Tuning a minibinder for an AlpA family regulator

The surface this binder covered was a loop near the target's N-terminus, the start of the helix after it, and a neighboring pair of strands joined by a short turn. It offered greasy side chains, exposed backbone and charges of both signs. The target was an AlpA family transcriptional regulator from Micromonosporaceae, possibly just one domain of the protein, and the binder was a 66-residue helical design.

Target sequence: MRMAKLQLMGAHEIRVRLGGISRQRVYKLTSRDDFPRPVANLEQGKIWRTRDVEAWIRAKRPHLNNPETQPADARTRPSNQA

Starting binder: SNIYSFFGRLLQRHYKKLKKSGKELTESKKLEIFQDLFEFSERNGGNVSEKDLTKLFDALVKEILQ

Predicted structure:
């Protein structure tokens, strides 16, 4: 119940992975020099390799590396009001 | 058009370029690229333009061959 194992992430998937942060916040975060480079720049937006984003999270956001954080479960399923 | 036939066209276009460069994709790498494109298209509800699928395909090939 982890988030479905995606190989590629756009801004929406990164927002969900980081706990439902706003579009403005993900834009700032993904623009930082220490954030991974995207693998592709589509007209619909930038695309990142999931393993690169997860490695960045492991290094920079260790509280999100909890194996159960994906019962994507808990954050998005019930209310996702967030 | 459906993603399977479009992927076939992308491979054929890329194969012409590979013949010039001498680099080839193994069958397992072709499958990996297809799986990535399919999963991306599916989570977007099939609503990904052919232009963007082409850009993504090219980026994934570059990632594998680099």

All structures and binding outcomes here came from computation, and none was measured in an experiment.

In the starting model, the binder's second helix supplied D36, F40, R43 and N44, which stretched from the target's N-terminal loop to its turn. The third helix ran along the strands, with binder K51 and D52 at the turn and E63 at the far end. A script chose the mutations, and each mutant was compared with the parent, meaning the best design up to that point.

D36E was predicted to diminish binding sharply. In the parent, D36 lay against target Q7 and formed a salt bridge with target R49, while the mutant could not be placed on the target with confidence. Glutamate keeps the charge but adds a carbon, which suggests that reach mattered here as well as charge.

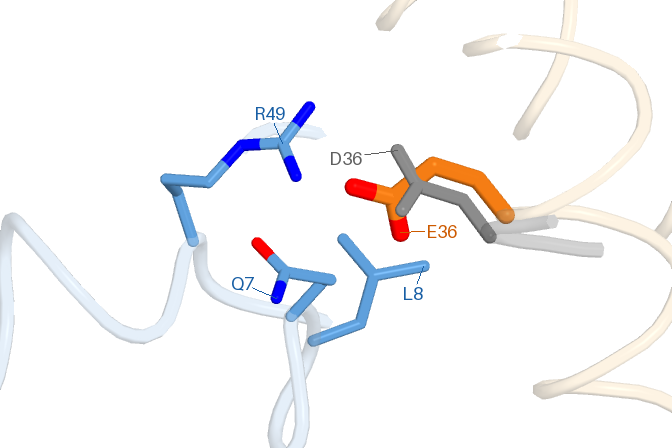
D36E overlaid on the parent's pose near target Q7, L8 and R49, with the old side chain in gray, the new one in orange and target residues in blue. Throughout, dashed lines are the polar contacts of just the one model drawn; a bond that most other predictions lack is treated as absent in the text.

R43N + L56K + A59S scored far below the parent. R43 had formed a salt bridge with target E13 and a hydrogen bond to the backbone of target L8, while L56 and A59 had rested on target L8 and A40. No reliable complex emerged. Losing the arginine's charge and making two nonpolar contacts polar could each have hurt.

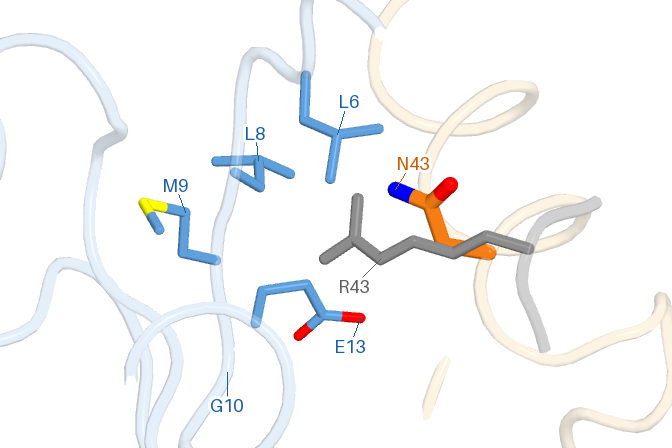
R43N overlaid on the parent's pose, with target L6, L8, M9, G10 and E13.

On its own, L56K was also computed to be strongly unfavorable. The leucine's contact with target L8 disappeared, the lysine found no lasting partner, and the binder adopted a different pose. A charged side chain was probably a poor match for this greasy part of the interface.

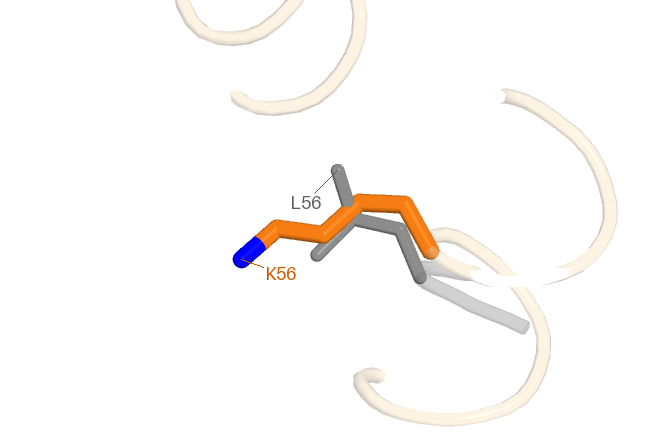
L56K with the parent overlaid on the new pose, and no target residue near enough to draw.

E39Q + L56M + A59M was predicted to diminish binding greatly. Binder E39 had only grazed target K5 and Q7, while L56 and A59 sat on target L8 and A40. Methionine at 59 might have crowded the strand, but the model gave no dependable pose in which to check.

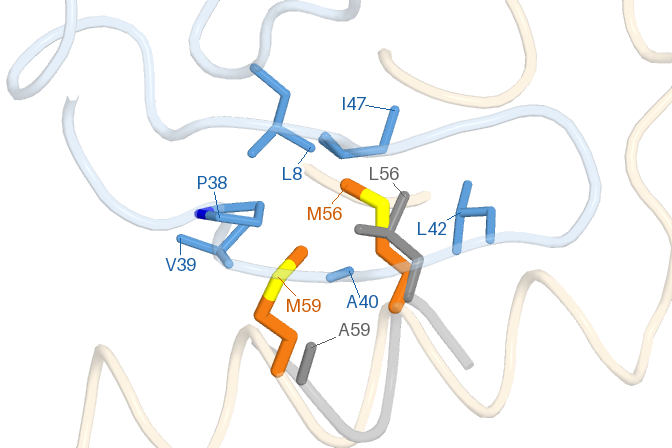
A59M and L56M overlaid on the parent's pose, among target L8, V39, A40, L42 and I47.

L37V was predicted to boost binding, and this mutant became the parent. Neither leucine nor valine at this second-helix position made steady contact with the target, although binder L60 gained a contact with target V39. The smaller side chain may have let the helices settle differently, but the contacts did not establish a cause.

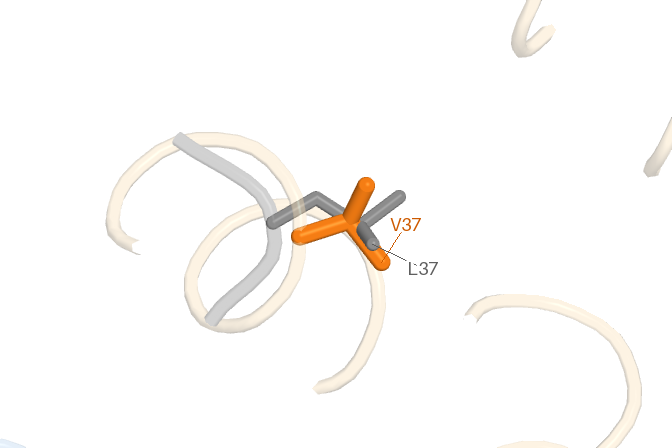
L37V, with no target residue close enough to appear.

K51E + A59S + L60F fell far below the new parent and yielded no trustworthy complex. K51 had formed a salt bridge with target E43, so the reversal would have put two acids together. The other mutations added a hydroxyl beside target A40 and a bulky ring where L60 had fitted against target L8 and V39. Their separate effects were unknown.

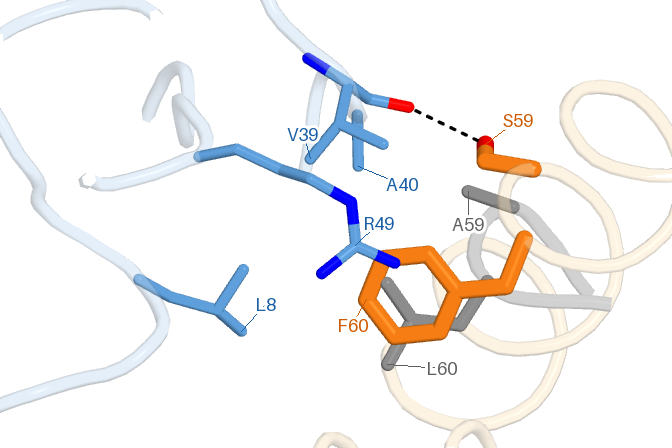
L60F and A59S beside target L8, V39, A40 and R49.

The computed effect of L56Q + A59V + E63F was heavily unfavorable. E63 had touched target V39 and formed salt bridges with target R49 and R51, which phenylalanine cannot do. Position 56 also turned polar next to target L8, and 59 grew next to target A40. The mutant's placement was too uncertain to tell these apart.

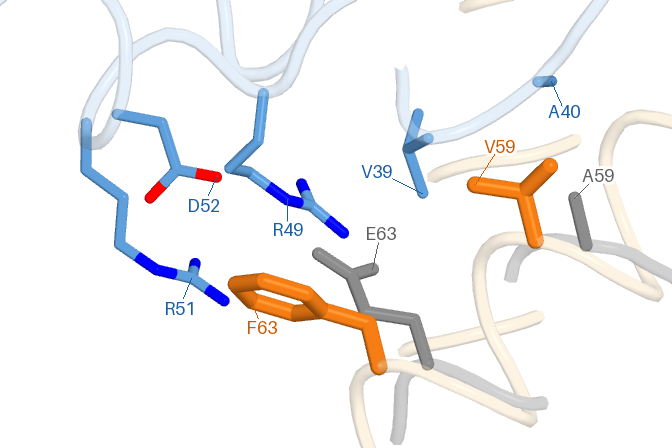
E63F and A59V overlaid on the parent's pose, near target V39, A40, R49, R51 and D52.

R43F + K55E + E63K scored much lower than the parent, again without a credible pose. It removed the charge that had paired with target E13, swapped the lysine lying on target L42 for an acid, and put a positive charge where E63 had met the target's arginines. A mismatch of charges was a plausible explanation.

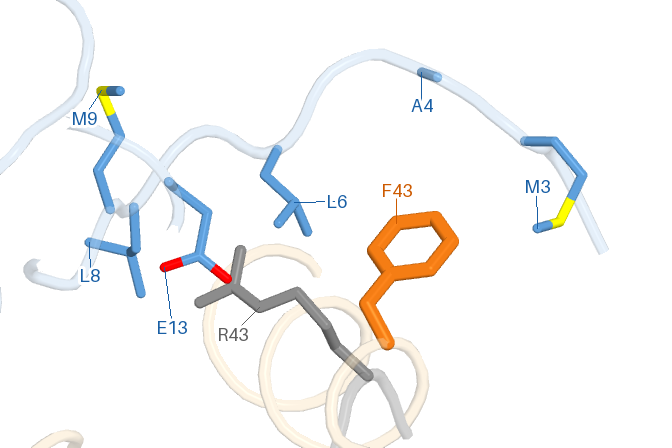
R43F with target M3, A4, L6, L8, M9 and E13.

N44G + K51R + L60I left predicted binding about the same, so the parent stayed. Glycine gave up the faint touch of N44 on target Q44, arginine preserved the salt bridge to target E43, and isoleucine held on to target L8 but not V39. The pose shifted, bringing binder N2 and Y4 to target L8. Meanwhile, binder D36 lost target R49, and F40 left target L42 and Q44. The gains and losses may have canceled.

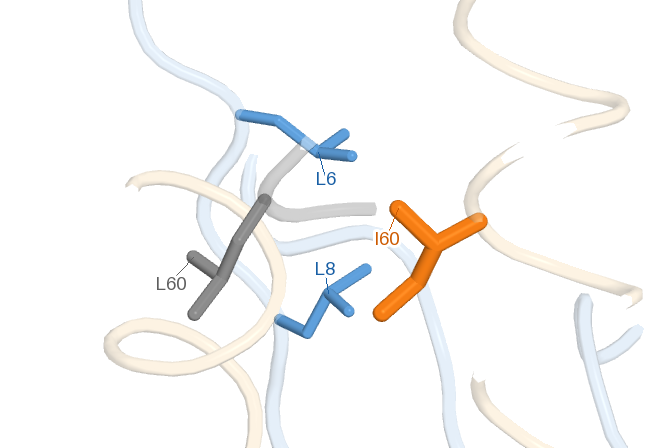
L60I near target L6 and L8, with the parent overlaid on the new pose.

E32K + F40V + A59G scored above the parent and replaced it. Position 32 had no steady target contact before or after. F40 had spanned target L42, Q44 and I47, whereas V40 sat on target L8, and G59 traded the alanine's contact with target A40 for a slight brush with V39.

Elsewhere, binder D36 now touched target L8, and E39 lay against target Q7 and hydrogen-bonded to its backbone. Some contacts faded, including that of binder L56 with target L8. Smaller side chains may have let the second helix sit closer to the N-terminal loop, though no mutation could be credited individually.

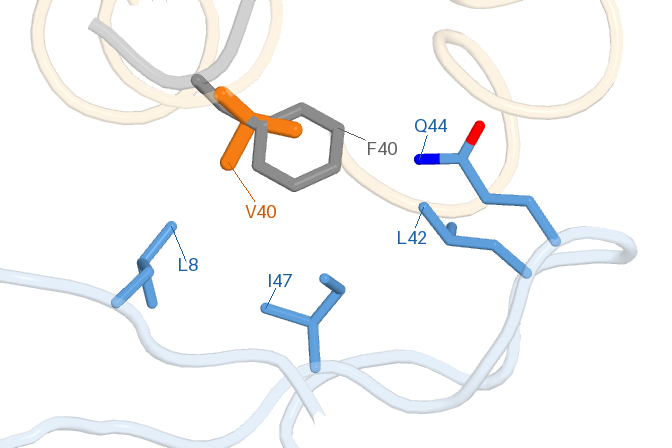
F40V among target L8, L42, Q44 and I47.

D36N + L56F + G59D was computed to diminish binding severely, leaving no convincing pose. Asparagine lacked the charge for the salt bridge between D36 and target R49. L56 and G59 had only skimmed the target, but an aromatic ring and an acid might both have been hard to accommodate against that largely nonpolar surface.

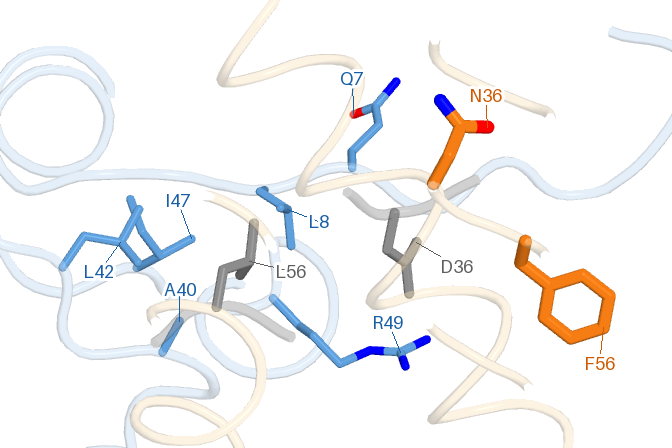
D36N and L56F with target Q7, L8, A40, L42, I47 and R49.

The single mutation E39R scored far below the parent. By now E39 lay along target L6 and Q7 and hydrogen-bonded to the backbone of Q7 and L8. Arginine merely grazed Q7, and a new contact between binder L56 and target I47 did not compensate. A carboxylate can accept hydrogen bonds from backbone NH groups and an arginine side chain cannot, which likely accounted for the drop.

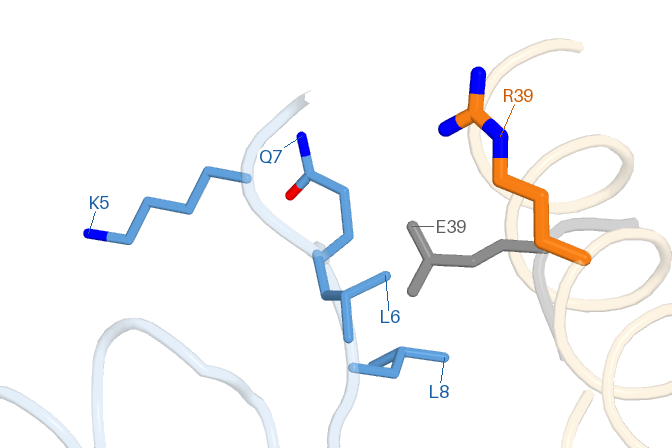
E39R beside target K5, L6, Q7 and L8.

For E39D + K55R + L60A, the prediction was a large loss of binding, with no well-defined complex. Aspartate may have been too short to reach the backbone that E39 had held. However, alanine also removed most of the side chain that had covered target L8 and V39, and arginine changed the residue lying on target L42.

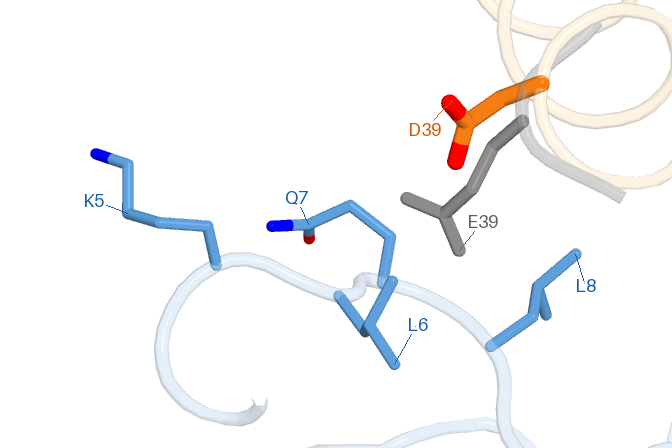
E39D overlaid on the parent's pose, next to target K5, L6, Q7 and L8.

R43H + D52E + E63A was computed to be very unfavorable. Histidine lost the arginine's hold on target E13 and the L8 backbone. Binder D52 had hydrogen-bonded to the backbone of target E43 and Q44, and glutamate kept only the bond to E43. A63 touched target R49 but could not form a salt bridge. As the pose shifted, binder D36 also lost its bridge to R49 and E39 its bond to Q7, so the polar network appeared to loosen throughout.

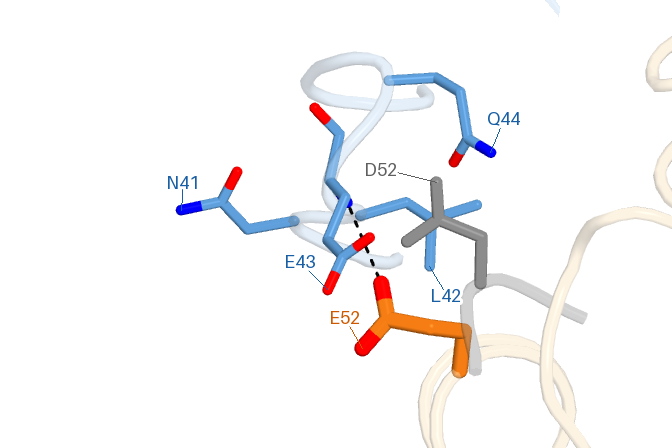
D52E against target N41, L42, E43 and Q44.

L31S + E39Q + G59A was predicted to diminish binding, though less drastically. Position 31 stayed off the target. Q39 hydrogen-bonded to the backbone of target K5 and Q7 instead of Q7 and L8. A59 settled on target V39 and A40, while binder L60 lost V39. Glutamine may have been an imperfect stand-in for glutamate, but either of the other mutations could have contributed.

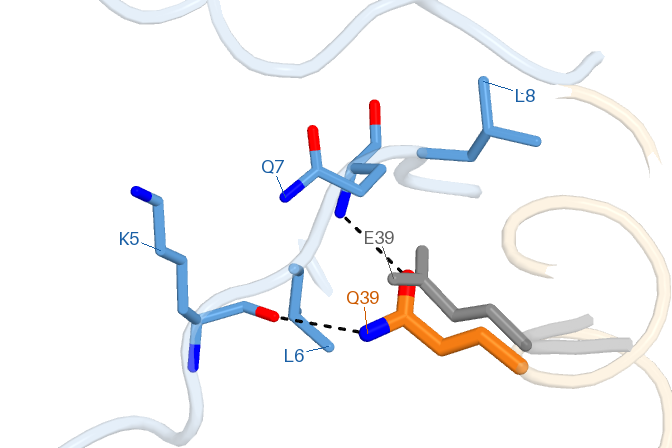
E39Q with target K5, L6, Q7 and L8.

D36G + E39L + D52M scored far beneath the parent, and its position on the target was unresolved. It removed the acids that had engaged target R49, the backbone of the N-terminal loop and the backbone of the turn. None of the replacements had a side chain suited to those polar contacts.

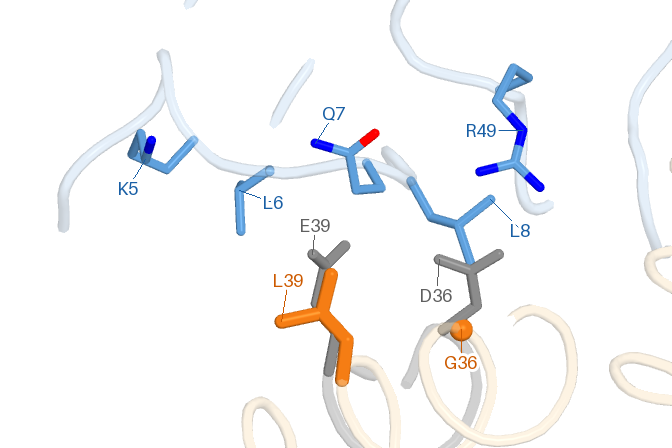
E39L and D36G overlaid on the parent's pose, near target K5, L6, Q7, L8 and R49.

R43K + G59W + L60I was predicted to weaken binding markedly and gave no reliable pose. Lysine kept the charge but might not have reached both target E13 and the L8 backbone as arginine did. Tryptophan added great bulk beside target V39. L60I had appeared in a neutral mutant of an earlier parent, making it a less obvious suspect.

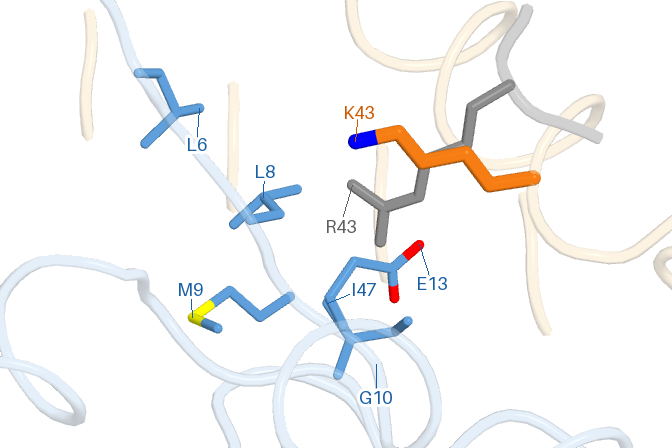
R43K among target L6, L8, M9, G10, E13 and I47.

The best design overall carried E32K + L37V + F40V + A59G. It scored far above the starting binder, and its interface was predicted with confidence.

Final binder: SNIYSFFGRLLQRHYKKLKKSGKELTESKKLKIFQDVFEVSERNGGNVSEKDLTKLFDGLVKEILQ

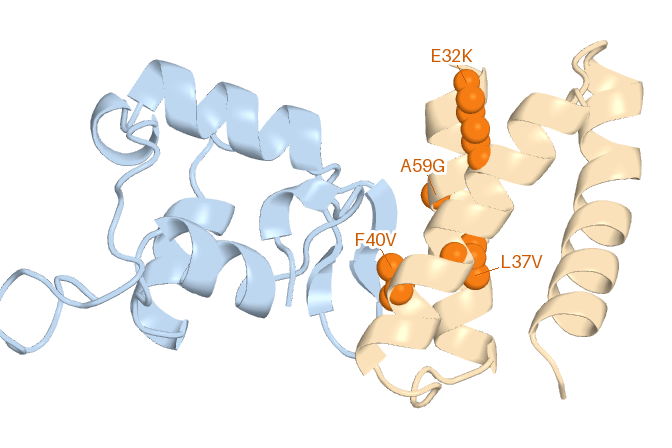
The final complex, with the target in pale blue, the binder in pale orange and the side chains that differ from the start as orange spheres.

The predictions favored a binder that covered target L8 with modest nonpolar side chains, V40 and L60, and surrounded it with well-matched polar contacts. Single mutations gave the clearest evidence: aspartate over glutamate at binder position 36, facing target R49; glutamate over arginine at 39, facing the loop backbone; leucine over lysine at 56; and valine over leucine at 37, away from the target.

With support only from combined mutations, the models also favored binder R43 for target E13, lysine or arginine at 51 for target E43, D52 for the backbone of the turn, K55 along target L42, E63 for target R49, and glycine at 59. The changes to avoid, by these predictions, were removing or reversing those paired charges, altering the length of the acids at 36, 39 and 52, and putting bulk or charge at 56 and 59.